Changing a minibinder against a RimI-like acetylase

The target is the ribosomal protein S18 acetylase RimI-like enzyme from Eubacteriales.

Target sequence: MEYRRATIHDVGQLAGIRVEMRNERENPQNSGTAEFYANTYRYFEQHLANDSFVAWVAVQDEEIIATSGIVFYSIPPVYSNITGSVAYIMNMYTKPTHRNKGIASALLSRLLEETRARNCTKITLNASEMGKPLYEKYGFQEAKNNMEYSLSF

Starting binder sequence: DEPYRVRPIHDFLTDLNPNNRYFLAVVYQVERLPGSGDEEELRRALEENFRRVLAEVLEEDLGLSLDDIEVEEVKVVPVGGNLYVVFAYFRRR

Folding the sequences together gives this model.
Amino acid sequence: MEYRRATIHDVGQLAGIRVEMRNERENPQNSGTAEFYANTYRYFEQHLANDSFVAWVAVQDEEIIATSGIVFYSIPPVYSNITGSVAYIMNMYTKPTHRNKGIASALLSRLLEETRARNCTKITLNASEMGKPLYEKYGFQEAKNNMEYSLSF
Amino acid sequence: DEPYRVRPIHDFLTDLNPNNRYFLAVVYQVERLPGSGDEEELRRALEENFRRVLAEVLEEDLGLSLDDIEVEEVKVVPVGGNLYVVFAYFRRR
């Protein structure tokens, strides 16, 4: 088992695994998969190249079997985040055949080291119920007062 | 003698103006037939079918033929279950 940062040479596989994950979670009819893949491929191509998205992957026999990622962005500073830098953790997925082997924890540790290397002190994510115990173990706390509005277009 | 049956189920053409460059992605459903070949044979079958879909998309959406374009490397990626995506960038000559 090898853990490494993804590079631009991994874009095809990264997009494929993200399609697999999202279809599993929210798209059982596989509708719109070609458009989703195309948009996902181009996102990774651009944002891995400029480091605004960093991915750590677990590789077995040259196959990526688990993924993780961070989006780095900036907002106006506050006293609790004086630089305004934010890291948003996402794209956490382990293929079903490799689950419950500590892979997600190992990837999360890599992502947290990336945030330290950038001196980024604000780290956020949306946790599933299944993922909550892992994130709490690493020191994440539930944030309150978040609101969301969805527009139909 | 085809060890695989590959069926395109949908496609998406992205127009990357102003460069006369395009990105085509096609989602395939793959059925393995008795005596299935290896992954290289599947890749070849998918790429062959992709060229047919590309020709249809060029004609229907752009009014072009394969002779009017340059295709970058065609790539094949599994996307879970029996589904594969085959894709390429191409540009008008």

All structures and binding outcomes here come from computation, and none has been measured.

Mutant 1. Q: With the starting binder as the baseline, what follows from changing phenylalanine 12 to leucine in its first strand? A: The mutant comes out far behind in the prediction. The Phe12 ring rests against Ala34 and Glu35 on a target helix, whereas with leucine the binder cannot be placed reliably. Leucine is also hydrophobic, so its branched shape may be the difficulty, though there is no dependable structure to check.

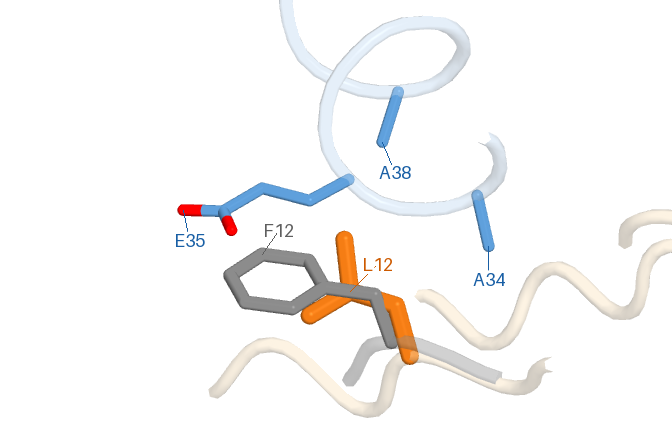
Phenylalanine 12 to leucine near target Ala34, Glu35 and Ala38, with the old side chain in gray, the new one in orange and target residues in blue. In every panel, a dashed line is a polar contact in that particular model; a bond that most other predictions lack is treated as absent in the text.

Mutant 2. Q: How does the binder fare with two changes in its second strand, phenylalanine 23 to methionine and valine 27 to threonine? A: The pair is predicted to be severely damaging. In the baseline, Phe23 lies against target Ala38 and Tyr41, and Val27 against Thr33 and Ala34. The mutant's position on the target is uncertain. Losing a rigid ring or adding a hydroxyl to a nonpolar contact could each be responsible.

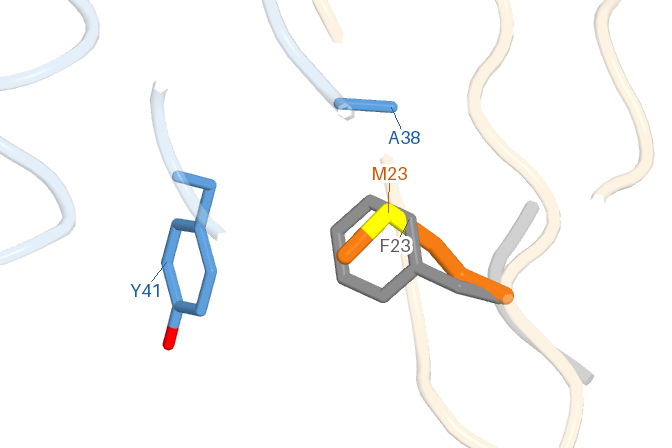
Phenylalanine 23 to methionine, with target Ala38 and Tyr41.

Mutant 3. Q: What if the binder's fourth strand takes phenylalanine 87 to leucine together with tyrosine 89 to tryptophan? A: The prediction puts this mutant well behind the baseline. Leu87 still meets target Tyr37 and Tyr41, and binder Phe12 gains a contact with Ala38. Trp89 stays against Tyr41 but loses the packing and hydrogen bond that tyrosine makes with Glu45. That loss is the visible one, but either change could be the costly one.

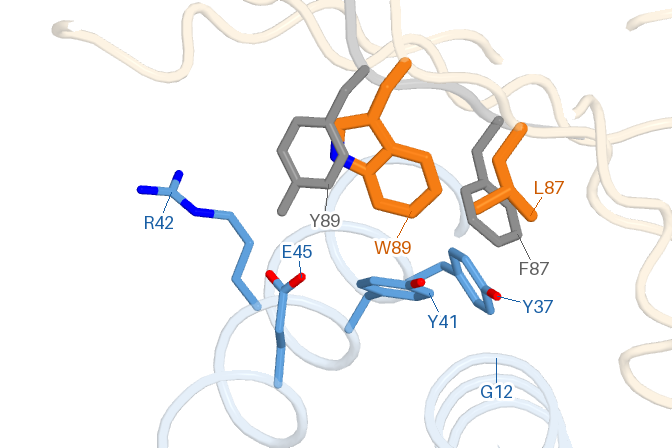
Phenylalanine 87 to leucine and tyrosine 89 to tryptophan, with target Tyr37, Tyr41, Arg42 and Glu45.

Mutant 4. Q: And phenylalanine 87 to isoleucine, on its own? A: This change is predicted to be highly damaging. Binder Phe87 sits against the target rings of Tyr37 and Tyr41, and with isoleucine no trustworthy arrangement of the complex emerges. A side chain that branches close to the backbone may fit poorly beside those rings.

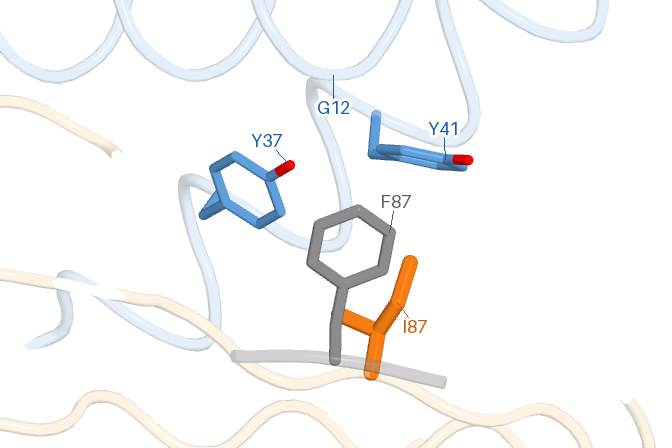
Phenylalanine 87 to isoleucine, with target Gly12, Tyr37 and Tyr41.

Mutant 5. Q: What does alanine 25 to valine do in the binder's second strand? A: It comes out ahead in the prediction and becomes the baseline. Alanine only grazes target Ala34, Tyr37 and Ala38, while valine settles against them, and binder Phe23 now also reaches Arg42. The small target alanines probably leave a space that valine's extra methyl groups fill. Valine is also well suited to a strand.

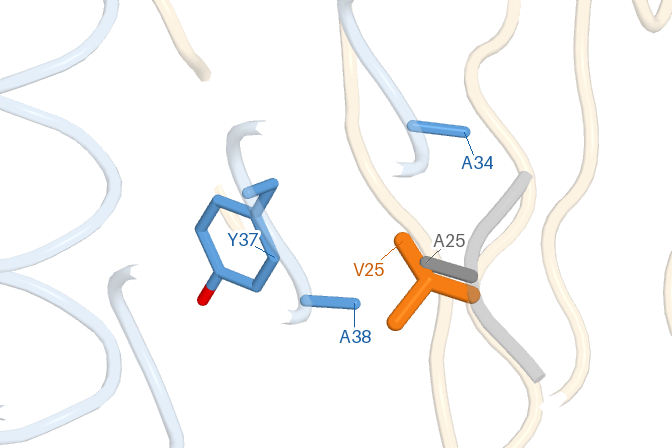
Alanine 25 to valine, with target Ala34, Tyr37 and Ala38.

Mutant 6. Q: How do phenylalanine 12 to asparagine and tyrosine 89 to arginine compare with the baseline? A: Together they are predicted to be tolerated, with no clear gain, and are not kept. Asn12 maintains the contacts with target Ala34 and Glu35. Arg89 replaces the hydrogen bond to Glu45 with a salt bridge, and binder Thr14 picks up Arg42. A ring at position 12 is therefore dispensable in this combination, although one change could be offsetting the other.

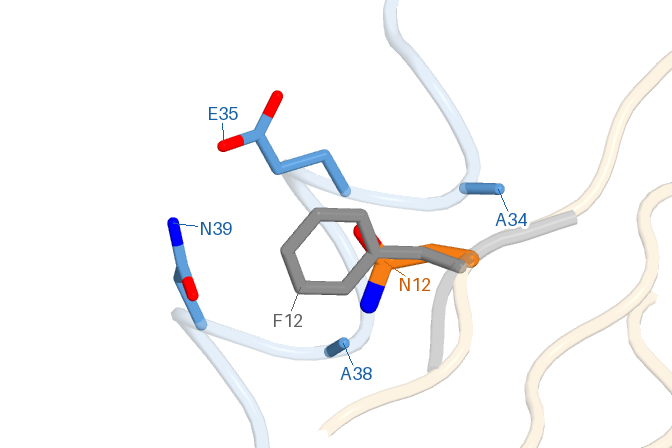
Phenylalanine 12 to asparagine, with target Ala34, Glu35, Ala38 and Asn39.

Mutant 7. Q: What happens with phenylalanine 23 to isoleucine? A: In the prediction, the mutant falls a long way behind. Binder Phe23 spans target Ala38, Tyr41 and Arg42 in the baseline, but the isoleucine version finds no reliable placement. The shorter, branched side chain probably cannot cover the surface that a flat ring does.

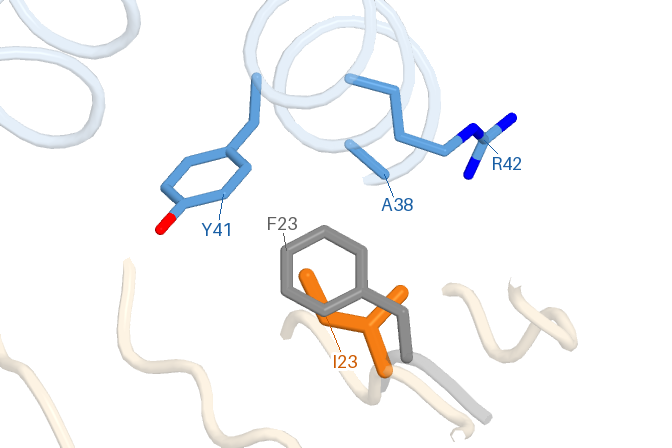
Phenylalanine 23 to isoleucine, with target Ala38, Tyr41 and Arg42.

Mutant 8. Q: In the binder's third strand, what comes of valine 77 to alanine with valine 79 to glutamine? A: Heavy damage is predicted. These valines face another target helix, with Val77 against Gly12, and Val79 against Gly16 and Val19 as well as neighbouring Tyr37. The mutant complex is too uncertain to read. Glycines leave a helix surface open to close nonpolar packing, which a smaller or more polar side chain might spoil, but the two changes cannot be separated.

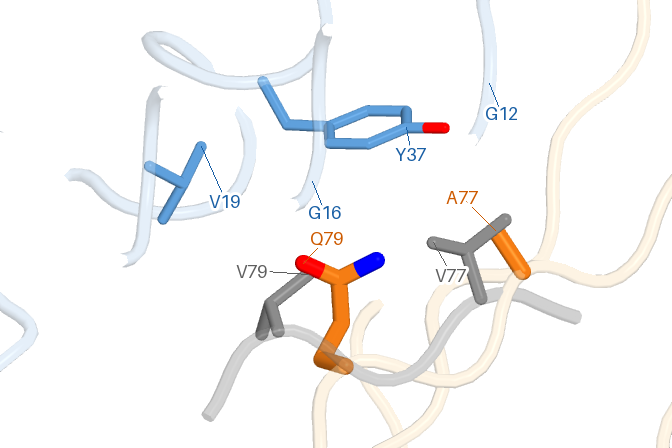
Valine 77 to alanine and valine 79 to glutamine, with target Gly12, Gly16, Val19 and Tyr37.

Mutant 9. Q: What about reversing a charge in the same strand, lysine 75 to aspartate? A: The change is predicted to be advantageous and joins the baseline. Lysine only brushes target Tyr41, and aspartate has no lasting contact with the target, so the contacts do not explain the gain. An effect on overall charge or on the binder's own structure is possible.

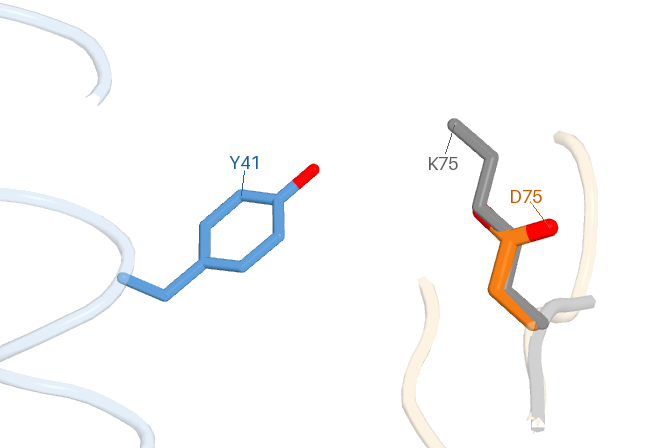
Lysine 75 to aspartate, with target Tyr41.

Mutant 10. Q: Where does tyrosine 89 to histidine leave the binder? A: It comes out about level in the prediction, and tyrosine stays. In the current baseline, Tyr89 lies against target Tyr41 and Glu45 and forms hydrogen bonds with Arg42 and Glu45. Histidine retains only the Tyr41 contact, while binder Phe12 gains Ala38. The hydrogen bonds seem to contribute little, so losing the Glu45 bond is unlikely to explain mutant 3 by itself.

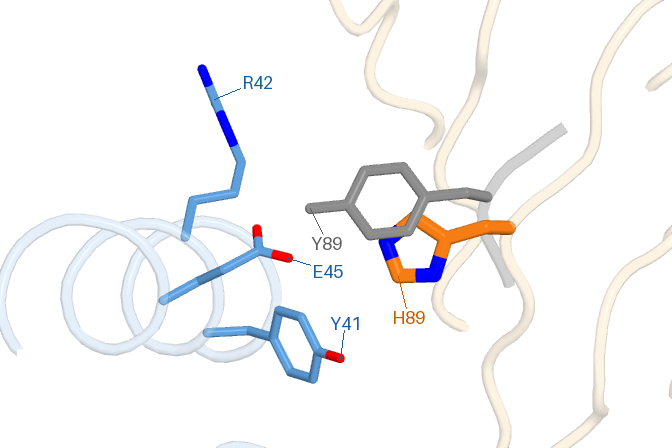
Tyrosine 89 to histidine, with target Tyr41, Arg42 and Glu45.

Mutant 11. Q: What is the effect of histidine 10 to aspartate in the first strand, paired with proline 78 to tyrosine in the third? A: The prediction places the pair ahead, and both changes are carried forward. His10 touches target Gly32 and Ala34 and hydrogen-bonds to the Ala34 backbone. Asp10 gives up Gly32, stays against Ala34 and bonds to the backbone of both Thr33 and Ala34. These residues begin a helix, where exposed amide groups suit a carboxylate. Tyr78 merely skims Gly16 and Glu20, much as proline skims Gly16, though removing proline may steady the strand. Elsewhere, binder Leu83 takes over from Ile9 at Asn30, and Tyr89 stops packing against Glu45. Neither change can be credited alone.

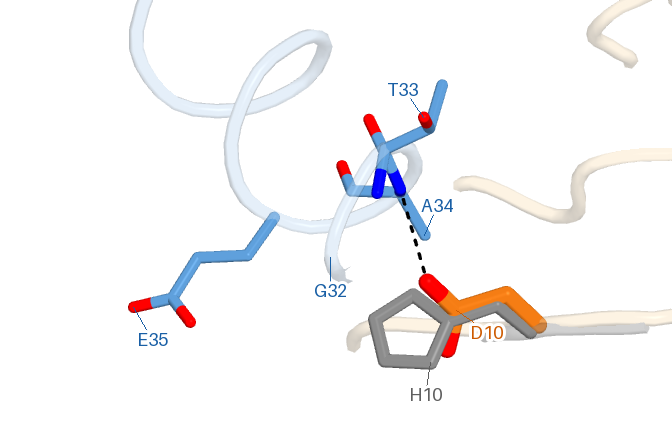
Histidine 10 to aspartate, with target Gly32, Thr33, Ala34 and Glu35.

Mutant 12. Q: How do valine 25 to alanine and valine 77 to asparagine fare together? A: They come out behind in the prediction. Asn77 keeps the contact with target Gly12 and adds a hydrogen bond to Tyr37, and binder Tyr89 again leans on Glu45. However, Ala25 draws back from Ala34, Tyr37 and Ala38, and binder Phe23 loses Arg42. This undoes the packing gained in mutant 5, which plausibly accounts for the setback, though asparagine may contribute.

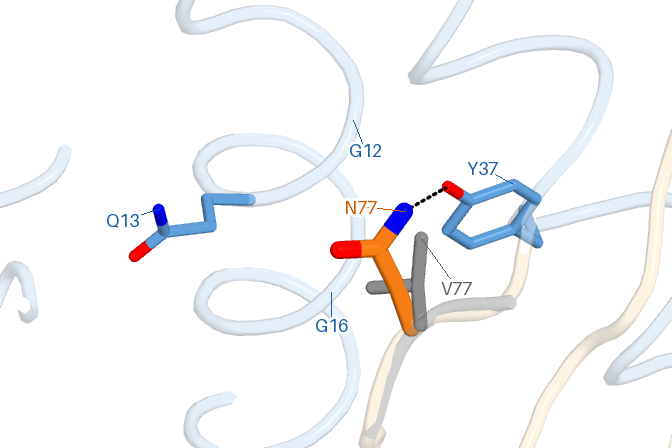
Valine 77 to asparagine, with target Gly12, Gln13, Gly16 and Tyr37.

Mutant 13. Q: What if aspartate 15 to arginine, in the binder's first strand, accompanies phenylalanine 23 to isoleucine? A: The combination is predicted to be very damaging. Neither residue at position 15 holds a contact with the target. Ile23 still reaches target Arg42 but loses Ala38 and Tyr41. Since isoleucine alone also does badly in mutant 7, it is the likelier cause.

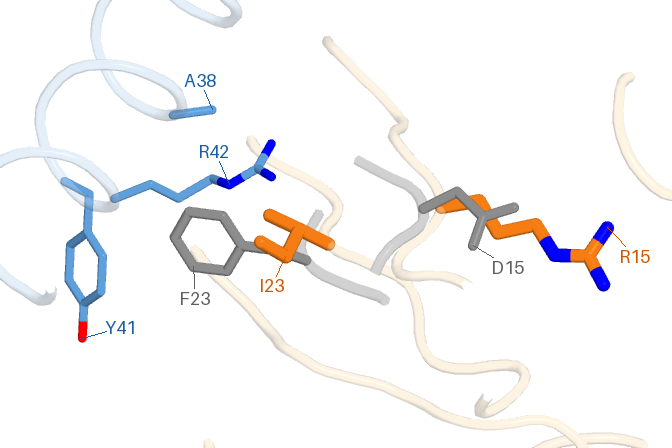
Phenylalanine 23 to isoleucine and aspartate 15 to arginine, with target Ala38, Tyr41 and Arg42.

Mutant 14. Q: How does the binder respond to phenylalanine 87 to serine? A: The change is predicted to be tolerated but brings no advantage, so phenylalanine remains. Serine loses target Tyr41 and only just reaches Tyr37, while binder Tyr89 regains its packing against Glu45. The contacts do not explain why so much can be given up. Although the baseline has changed since mutant 4, isoleucine's problem there may be an awkward shape more than a missing ring.

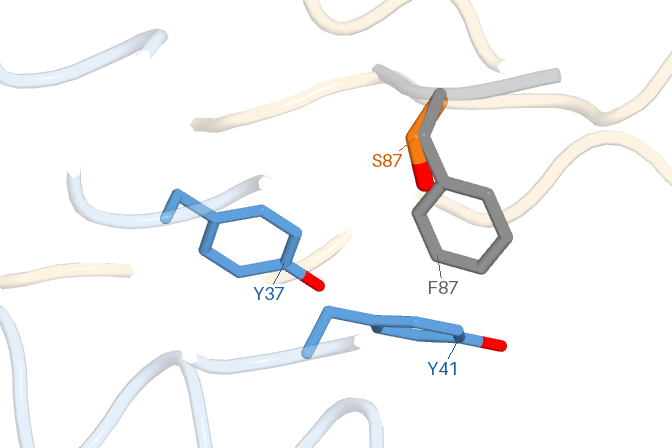
Phenylalanine 87 to serine, with target Tyr37 and Tyr41.

Mutant 15. Q: What does glutamate 73 to methionine do in the binder's third strand? A: Mutant and baseline are roughly even in the prediction, and the change is not adopted. Both side chains make only glancing contact with target Tyr41. This position probably lies too near the rim for a swap from charged to nonpolar to matter.

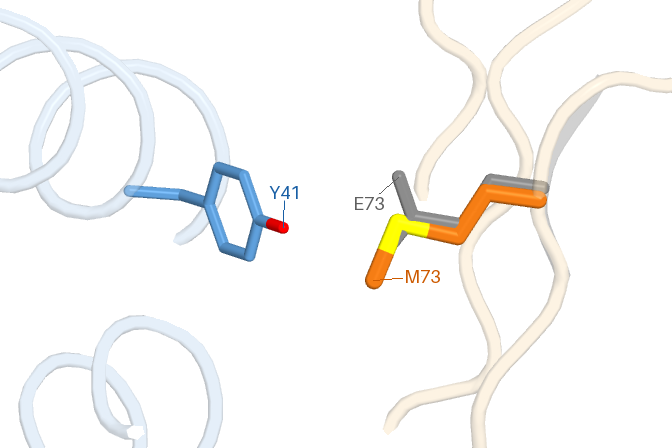
Glutamate 73 to methionine, with target Tyr41.

Mutant 16. Q: What results from valine 25 to isoleucine with phenylalanine 87 to leucine? A: The mutant comes out far behind in the prediction. Ile25 still lies against target Ala34, Tyr37 and Ala38, and Leu87 against Tyr37 and Tyr41, so the contacts offer no explanation. Isoleucine may overfill the space that valine occupies. Leu87 is also suspect because it appears in mutant 3, but neither change is tested alone.

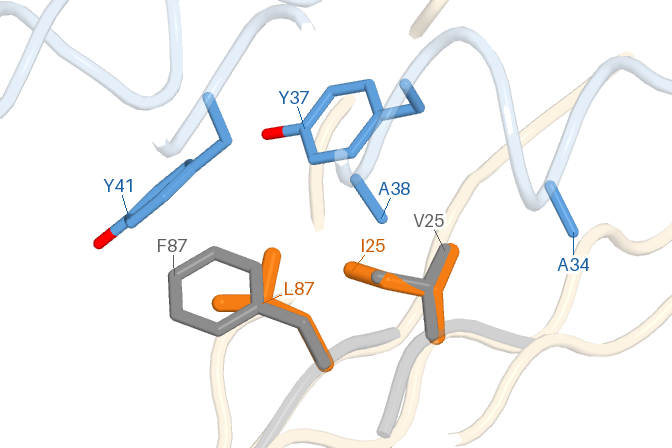
Valine 25 to isoleucine and phenylalanine 87 to leucine, with target Ala34, Tyr37, Ala38 and Tyr41.

Mutant 17. Q: What does adding a hydroxyl do, in phenylalanine 23 to tyrosine? A: It is predicted to be damaging, though less so than isoleucine at this position. Tyr23 preserves the contacts with target Ala38 and Tyr41 but loses Arg42. The ring seems to supply much of the fit, while the hydroxyl may shift it or lack a partner.

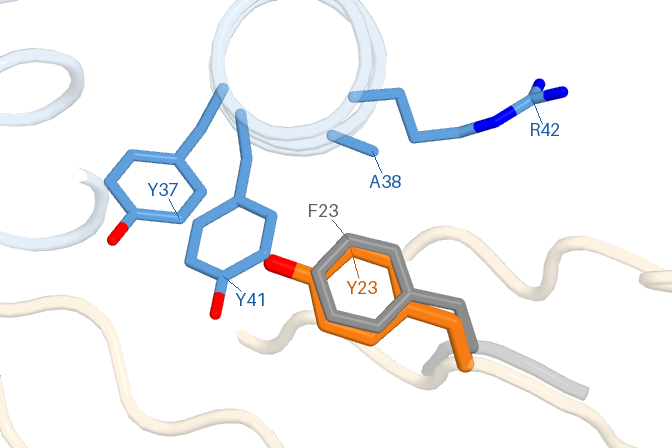
Phenylalanine 23 to tyrosine, with target Tyr37, Ala38, Tyr41 and Arg42.

Mutant 18. Q: And valine 79 to tyrosine? A: The prediction leaves it behind the baseline. Tyr79 remains against target Gly16 and Val19 but no longer meets Tyr37. Binder Leu83 loses Asn30, and Tyr89 trades its packing against Tyr41 for Glu45. These scattered shifts suggest that the large ring nudges the sheet out of place.

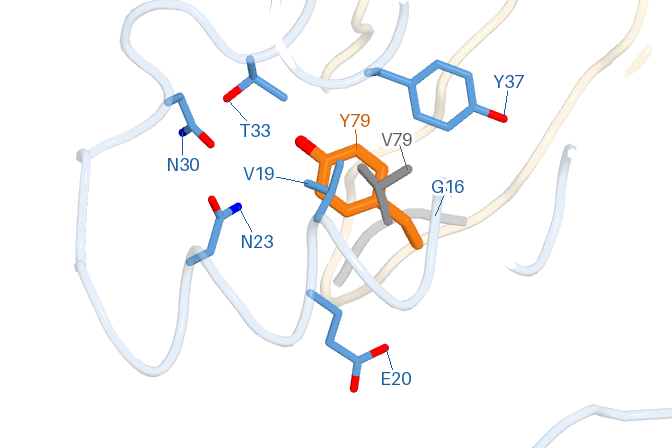
Valine 79 to tyrosine, with target Gly16, Val19, Glu20, Asn30, Thr33 and Tyr37.

The best design overall is mutant 11, which carries histidine 10 to aspartate, alanine 25 to valine, lysine 75 to aspartate and proline 78 to tyrosine. It comes out far ahead of the starting binder in the prediction, with a confidently modelled interface.

Final binder sequence: DEPYRVRPIDDFLTDLNPNNRYFLVVVYQVERLPGSGDEEELRRALEENFRRVLAEVLEEDLGLSLDDIEVEEVDVVYVGGNLYVVFAYFRRR

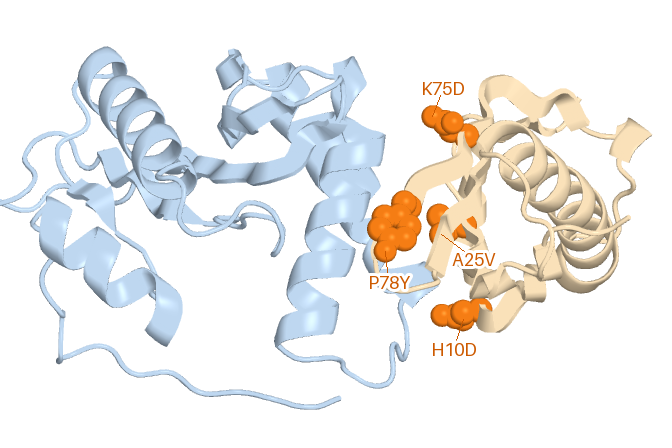
The whole final complex, with the target in pale blue, the binder in pale orange and the side chains that differ from the start as orange spheres.

For this target, the predictions favor a sheet that fits closely over the helix bearing Ala34, Tyr37, Ala38, Tyr41 and Arg42. The clearest preferences are phenylalanine at binder position 23, ahead of isoleucine or tyrosine, and valine at 25, ahead of alanine. Val27 and Val85 extend this nonpolar surface, while Val77 and Val79 cover the target's Gly12 and Gly16. Position 79 appears to want a compact nonpolar side chain. Aspartate at 10 plausibly caps the helix at Thr33 and Ala34, though its predicted benefit is shared with Tyr78. Aspartate is also favored over lysine at 75, for reasons the contacts do not reveal.

The predictions allow more freedom at binder position 89, where histidine does about as well as tyrosine, and at 73 on the rim. Positions 12 and 87 are selective in a less obvious way: they accept asparagine (alongside Arg89) and serine, respectively, yet every mutant with leucine at 12, or leucine or isoleucine at 87, falls far behind. The substitutions to avoid most are branched aliphatic replacements for the phenylalanines at 12, 23 and 87, since preserving hydrophobicity does not preserve the predicted fit.